# A minibinder against a ketosteroid isomerase homolog

The surface covered by the binder lay mostly near the N-terminus of the target, a ketosteroid isomerase homolog from Bacteroidota, along a largely hydrophobic helix. All the structures and binding effects described here were computed, and none was measured.

Target sequence: MKKIIYTAKVLVILILSSISSYAQQFNGNRDDIDVILKNTAQFSAYVMASDYQGISNSYTADAKIFPNKSNILSGDSIIEYWTLPEGISTPYHKIRQEEITIVGNTAYDYGYYEGKTKHKDGRISTWAGKYVIVWKKVDADWKMYLDIWNSTPQQSLP

Starting binder: SNKNKLNAFGGYSPDQLIKALKMMYSIVSKMPLSKEDKKKLRREIFKLILPLLIEAAENEYIDLFEGEIEVDGGKYKLTLEKIKEQ

In silico complex, binder last:
């Protein structure tokens, strides 16, 4: 029994050490990281609900976004970008952080995203990519200040 | 510093923990152990992983997580669902 328990602990430690660099995953105050994680999940929920005002309010007033094959967008262009044509929706959207680093009132966040678009004819297309987000702390909340992303080949989230 | 500080800043995701569980079960299946000892070892591994999986799901605000595991050639769906309070 003791040998089995010891073997389990060693195996867990070895395998978990081999699959991730845990020293670089979440760096900084835990309360701040928790707010960013909560707001990330909420952003995906807004996207899936076509809640464009919720999407817009997730960004700082002076935010910039950097979409694929597009100029840098700001202000009203951000909500315009996220607004889908009639009859088109995003039934699935997920963001998975690889690393968050808090530096004072700024956070650096990168990882991967995936989603699905439901077209007017009912066809589903799948997409995936990688992102970098710079967050700013606004009072007790965190909002996206700079948001850049681009496509990746098809891959599973880790 | 503790290399395995899983519940500190920078912990594992639910998907990473399921991948780790699958890798460990695959290793156990190949060990020169009795069938009984393999069952005991898998149980002890799961006891260590489950609390980490719950914490990881809470940290990412996931109310429903599903993963697939394999034991002795059988495939199982592992479902973790947060029950909402009234």
């Amino acid at each position: 029994m003791k040998k089995i328990i010891y073997t389990a602990k060693v195996l867990v430690i070895l395998i978990l050490s081999s699959i991730s660099s845990y020293a670089q995953q979440f760096n900084g105050n835990r309360d701040d990281i928790d707010v960013i994680l909560k707001n990330t999940a909420q952003f995906s929920a807004y996207v899936m609900a076509s809640d464009y005002q919720g999407i817009s309010n997730s960004y700082t007033a002076d935010a910039k976004i950097f979409p694929n094959k597009s100029n840098i967008l700001s202000g009203d262009s951000i909500i315009e970008y996220w607004t889908l044509p009639e009859g088109i929706s995003t039934p699935y959207h997920k963001i998975r952080q690889e690393e968050i680093t808090i530096v004072g009132n700024t956070a650096y966040d990168y990882g991967y995203y995936e989603g699905k678009t439901k077209h007017k004819d009912g066809r589903i297309s799948t997409w995936a990519g990688k992102y970098v987000i710079v967050w700013k702390k606004v009072d007790a909340d965190w909002k996206m200040y700079l948001d850049i992303w681009n496509s990746t080949p098809q891959q599973s989230l880790p | 510093s503790n290399k395995n500080k899983l519940n500190a800043f920078g912990g594992y995701s639910p998907d990473q923990l399921i991948k780790a569980l699958k890798m460990m079960y695959s290793i156990v299946s190949k060990m020169p152990l009795s069938k009984e000892d393999k069952k005991k070892l898998r149980r002890e591994i799961f006891k260590l992983i489950l609390p980490l999986l719950i914490e990881a799901a809470e940290n990412e605000y996931i109310d429903l997580f599903e993963g697939e595991i394999e034991v002795d050639g059988g495939k199982y769906k592992l479902t973790l669902e947060k029950i909402k309070e009234q």

At the start, Met23, Met24 and Ile27 of the binder's first helix shared the target's Leu11, Val12, Ile15 and Ile19. Its second helix ran along the target from Ile4 to Val12. Each mutant was built on the running best and compared with it.

## The helical face and its edges

A20Y ranked lower and was dropped. Ala20, in the binder's first helix, had grazed the target's Ile15, Leu16 and Ile19. With tyrosine there was no reliable model of the complex, perhaps because the ring lacked room.

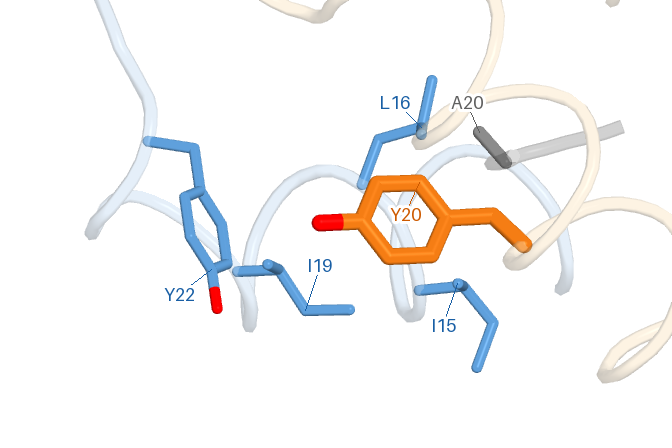
A20Y beside the target's Ile15, Leu16 and Ile19, with the old side chain gray, the new one orange and target residues blue. Throughout, dashed lines are the polar contacts of just the one model drawn; the discussion ignores those that don't recur across predictions.

G10Y/M31T/D37L/Y61E brought a predicted loss and was set aside. The binder's Asp37 had rested on the target's Ile4, while Gly10, Met31 and Tyr61 only brushed Phe26, Thr7 and Ala41, respectively. No dependable pose emerged to show which substitution mattered.

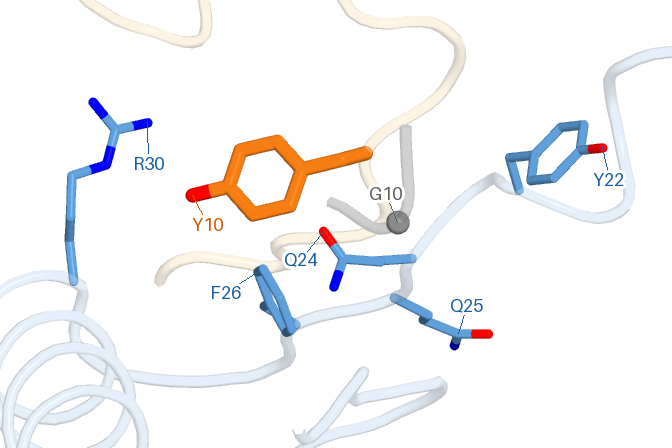
G10Y near the target's Tyr22, Gln24 and Phe26.

D15W left predicted affinity about level, so the starting design stayed. The pose moved, but neither residue at this position in the binder's first helix kept steady contact with the target.

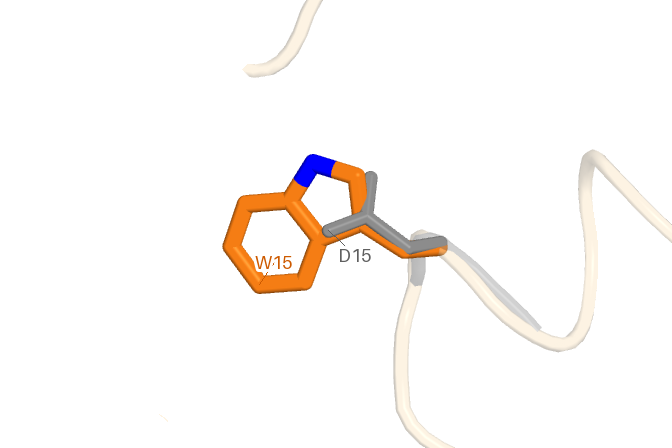
D15W, with the old binder laid onto the new pose and no target residue close enough to draw.

With G10A/G11K/M24L/L41Y, the ranking was essentially unchanged, and nothing was kept. In a shifted pose, the binder's Leu24 covered the target's Leu11, Val12 and Ile15 as methionine had, a similar hydrophobe doing a similar job. Its Tyr41 retained the target's Ile4 and Thr7 but lost Ala8, and positions 10 and 11 made no lasting contact.

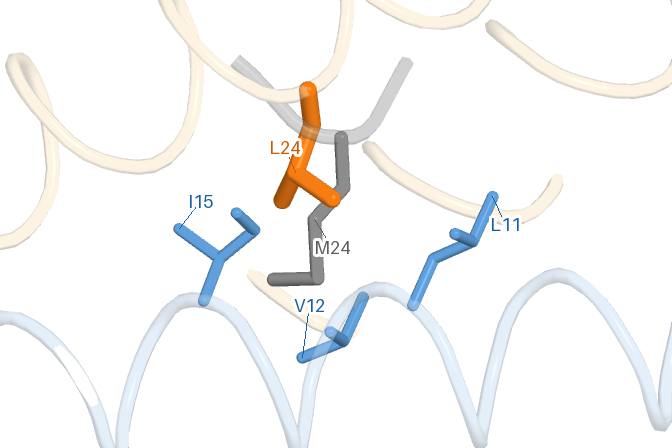
M24L against the target's Leu11, Val12 and Ile15.

## The binder's strand and its flanking loops

N4S/F9R/Y12H/Q16S was predicted to stabilize the complex and became the running best. The binder shifted, and its strand paired with the target: Asn7 with Phe26, Arg9 with Gln24, and Gly11 with Tyr22. Unlike the old phenylalanine, Arg9 engaged the target, also making a further hydrogen bond to Gln24 and lying against Phe26.

The binder's His12 preserved tyrosine's hydrogen bond to the target's Leu16 backbone, Ser4 and Ser16 made little contact, and Glu60 gained a salt bridge to the target's Arg96. The pairing plausibly explained the gain, though no single substitution could be credited.

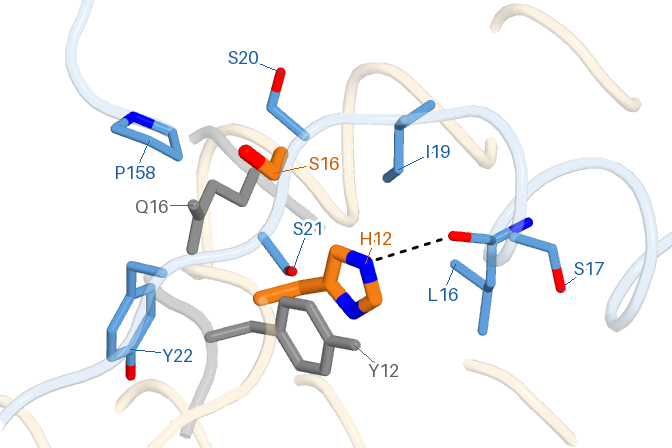
Y12H and Q16S near the target's Leu16, Ile19, Ser20 and Ser21.

Predicted affinity rose with N7Y, which was carried forward. This binder strand position kept its backbone bond and packing with the target's Phe26, and the ring now reached Arg30 and Ile33, probably burying more surface. The binder's Lys5 also gained a backbone bond to the target's Gly28.

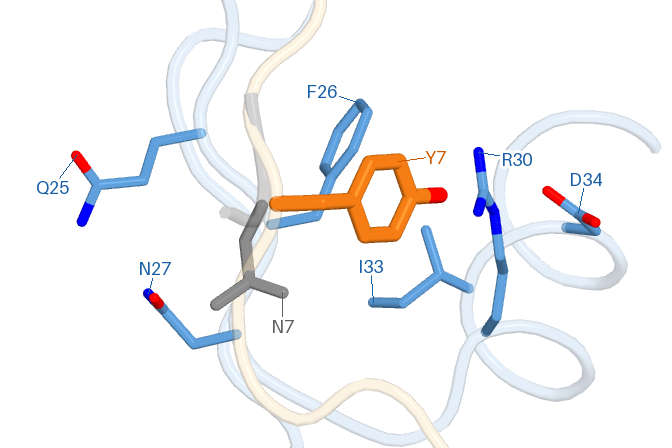
N7Y among the target's Phe26, Arg30 and Ile33.

K5L/K40R/I45K/I49R ranked far lower and was discarded. Besides replacing the binder's Lys5, it put charges where Ile45 and Ile49 of the second helix had faced the target's Ala8 and Val12. Charge would be expected to suit that nonpolar surface poorly, but no trustworthy pose was available to check.

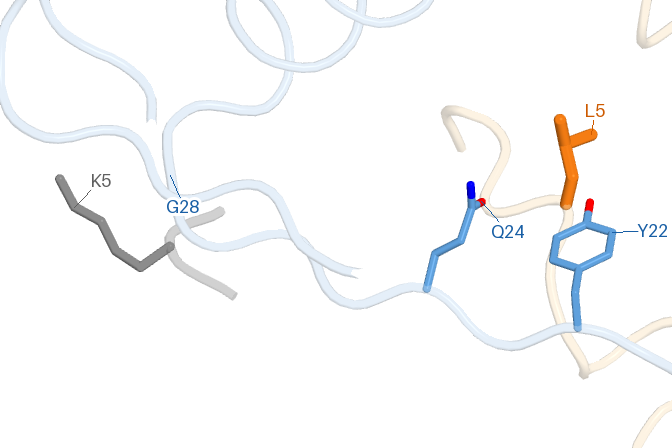
K5L near the target's Gly28, with the mutant laid onto the earlier design's pose.

S4F/K5R/S16W/Y61V gave a large predicted loss and was also dropped. Bulky rings replaced binder serines that had skimmed the target's Gly28 and the Ile19 region, and valine replaced the tyrosine lying on the target's Leu37 and Lys38. Crowding or lost packing could have contributed, but the pose was too uncertain to tell.

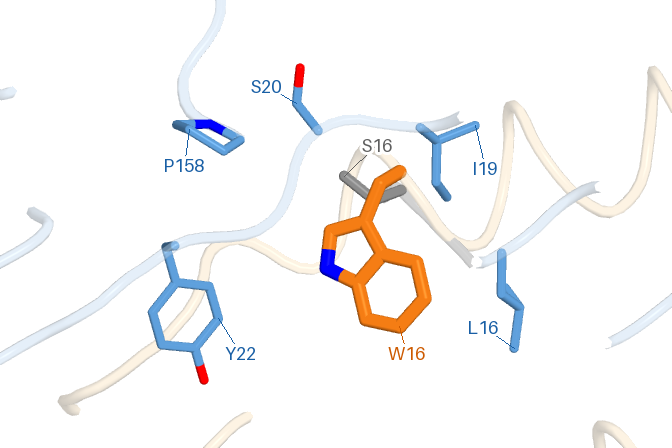
S16W near the target's Ile19, Ser20 and Pro158, with the mutant laid onto the earlier design's pose.

For L6M/R9F/G10Y/D15S, predicted affinity fell sharply, and the running best stood. The binder's Phe9 still touched the target's Phe26 but lost arginine's bonds to Gln24, while Met6 moved from Gln25 to Phe26 and Arg30. The backbone bonds from the binder's Lys5 and Tyr7 also vanished, suggesting that the strand had partly unzipped.

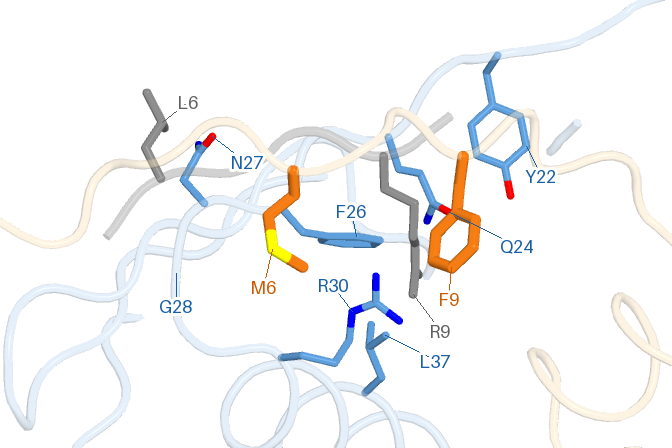
R9F and L6M near the target's Gln24, Phe26 and Arg30.

A8V/G11L was predicted to destabilize the complex greatly and was not kept. In the binder's strand, Val8 met the target's Ala23, but Leu11 lost glycine's backbone bond to Tyr22. The neighboring His12 lost its bond to the target's Leu16. The larger side chains apparently fitted poorly with the strand as it then lay.

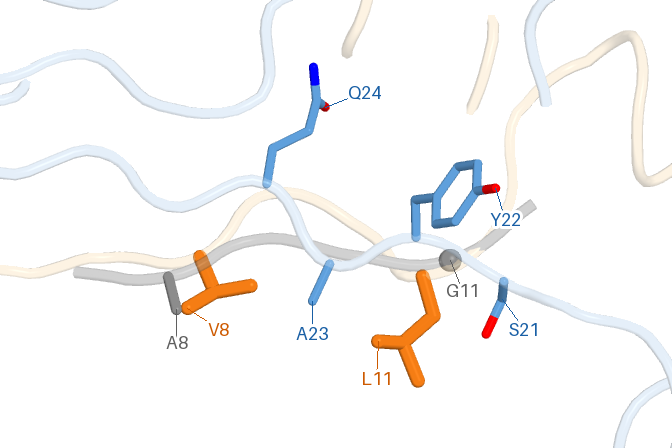
G11L and A8V beside the target's Ser21, Tyr22 and Ala23.

L6P/G10N ranked higher and became the running best. The binder's Pro6 touched the target's Gln25 more lightly than leucine had, while Asn10 settled against Ala23. The binder's Lys3 gained a backbone bond to the target's Arg30 and a salt bridge to Asp31, and Tyr7 bonded to Gln25, although Lys5 and His12 lost their hydrogen bonds. Proline may have stiffened the loop leading into the strand, but its effect was not isolated.

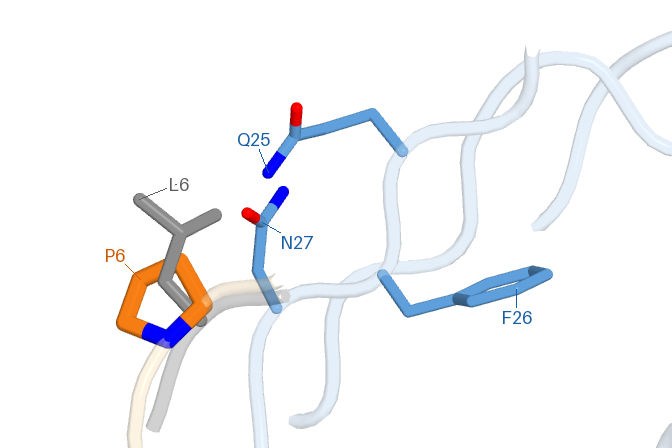
L6P beside the target's Gln25, Phe26 and Asn27.

A8V/G11L, applied to this new background, gave a predicted gain and was adopted. This time the binder's Leu11 kept the backbone bond to the target's Tyr22 and added packing against it, while Val8 lay on Gln25. The binder's Glu60 also bonded to Tyr22, though Tyr7's bond to Gln25 and Asn10's packing on Ala23 were lost. The same substitutions had reversed their effect, presumably because L6P/G10N had changed how the strand sat.

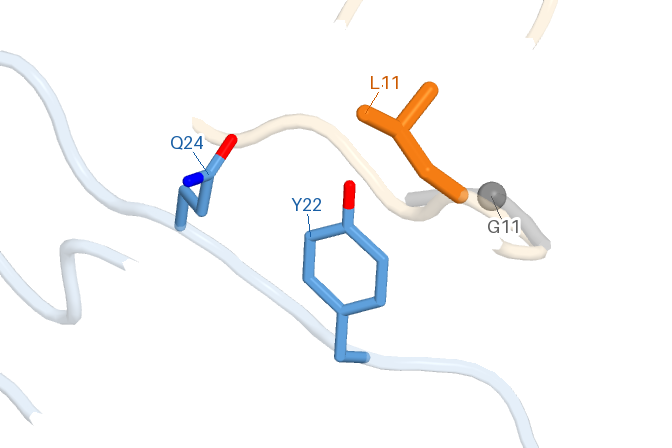
G11L near the target's Tyr22 and Gln24.

## Around the target's Ile19 and Tyr22

L17W lowered predicted affinity and was dropped. In the binder's first helix, tryptophan pressed on the target's Leu16 and Ile19, which leucine had only grazed, but the binder's Ile27 lost Ile15. The added bulk may have nudged the helix out of place.

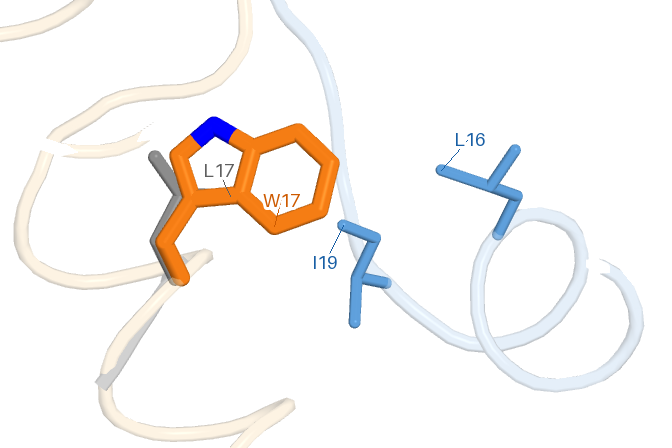
L17W against the target's Leu16 and Ile19.

L11P ranked much lower, so leucine stayed. The binder's strand lost both its backbone bond and its packing with the target's Tyr22. Proline has no amide hydrogen to donate and fits poorly in paired strands, which likely accounted for the loss.

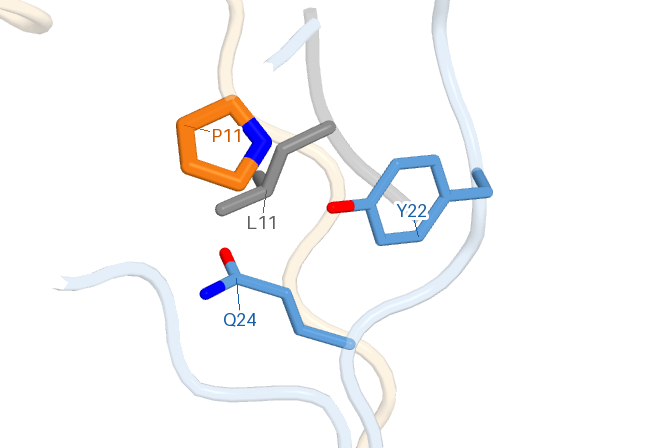
L11P near the target's Tyr22 and Gln24.

A predicted loss followed K3E/V8F/L11S/K40L, which was rejected. The binder's Ser11 and Phe8 maintained the contacts with the target's Tyr22 and Gln25. Its Glu3, however, lost lysine's hold on the target's Arg30 and Asp31. Repulsion from Asp31 was a plausible cause, though untested alone.

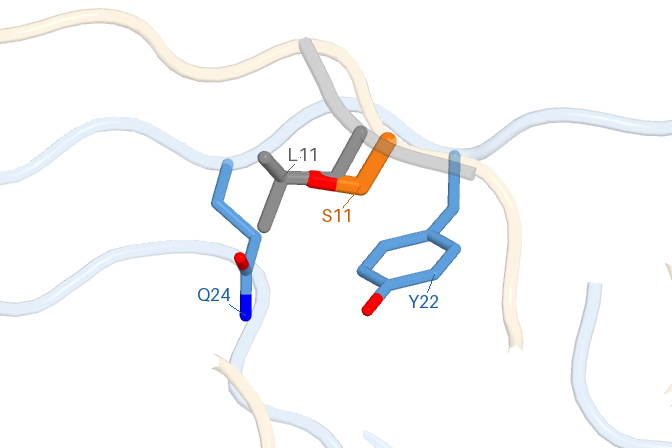
L11S beside the target's Tyr22 and Gln24.

N10F/L11R/K40E/Y61T was predicted to destabilize the complex severely and was not retained. The binder's Arg11 stayed paired with the target's Tyr22, and Phe10 and Glu40 met Ala23 and Ile4. Its Thr61 gave up tyrosine's contact with the target's Leu37 and Lys38, and Arg9 no longer packed against Gln24. These changes did not clearly explain so large a loss.

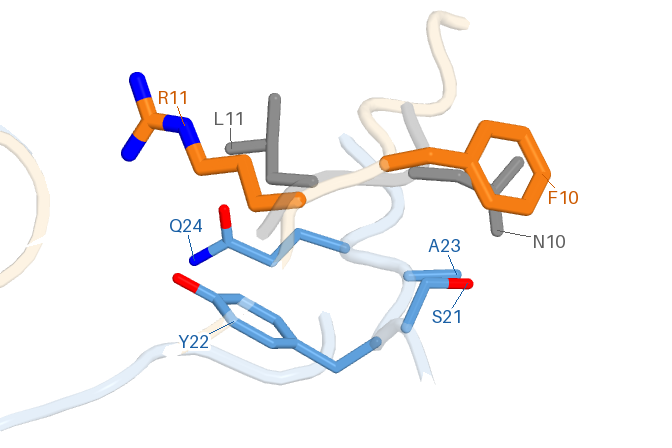
L11R and N10F near the target's Tyr22, Ala23 and Gln24.

## The binder's loops and second helix

With S13D/M31F/L41R/I62F, predicted affinity fell steeply, and the running best remained. The binder's Asp13 traded serine's bond to the target's Pro158 backbone for salt bridges to Lys94 and Arg96, while neither phenylalanine found steady contact. Its Arg41 hydrogen-bonded to the target's Thr7 but lost Ala8, and Ile27 slipped off Ile15. The new polar contacts may not have repaid the disturbed hydrophobic face.

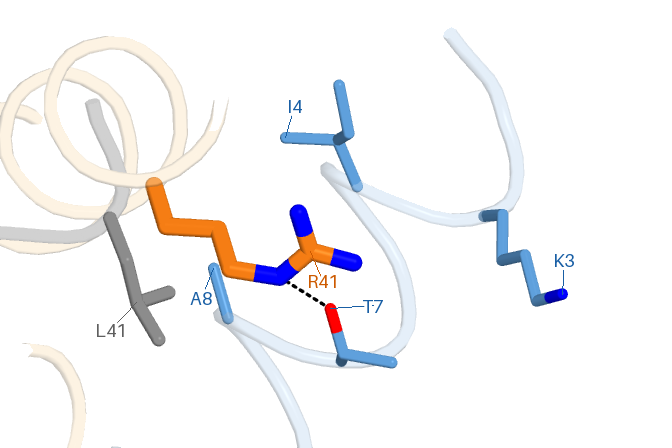
L41R near the target's Ile4, Thr7 and Ala8.

## What the target wanted from a binder

The overall best carried N4S/L6P/N7Y/A8V/F9R/G10N/G11L/Y12H/Q16S. It ranked far above the start and had a confidently predicted interface.

Final binder: SNKSKPYVRNLHSPDSLIKALKMMYSIVSKMPLSKEDKKKLRREIFKLILPLLIEAAENEYIDLFEGEIEVDGGKYKLTLEKIKEQ

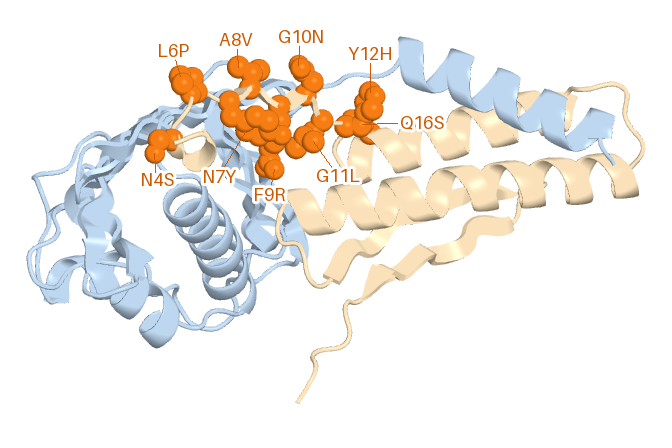
The final complex, with the target pale blue, the binder pale orange and side chains differing from the start as orange spheres.

The predictions favored hydrophobic cover for the target's first helix, supplied by the binder's Met23, Met24, Ile27, Leu41, Ile45 and Leu48, with small Ala20 beside the target's Ile19. They also favored a strand pairing binder positions 7, 9 and 11 with the target's Phe26, Gln24 and Tyr22. Tyrosine at 7 was the one substitution shown to help alone. Arginine at 9 offered hydrogen bonding, and position 11 suited leucine once Pro6 and Asn10 were present.

At the edges, the preferred design had Lys3 facing the target's Asp31, Glu60 facing Lys94 and Arg96, and Tyr61 covering Leu37 and Lys38. The predictions argued against proline at binder position 11 and large rings at 17 or 20. Less certainly, since these came with other substitutions, they disfavored aromatics at 10, an acid at 3, replacement of Tyr61, and new charges on the hydrophobic face.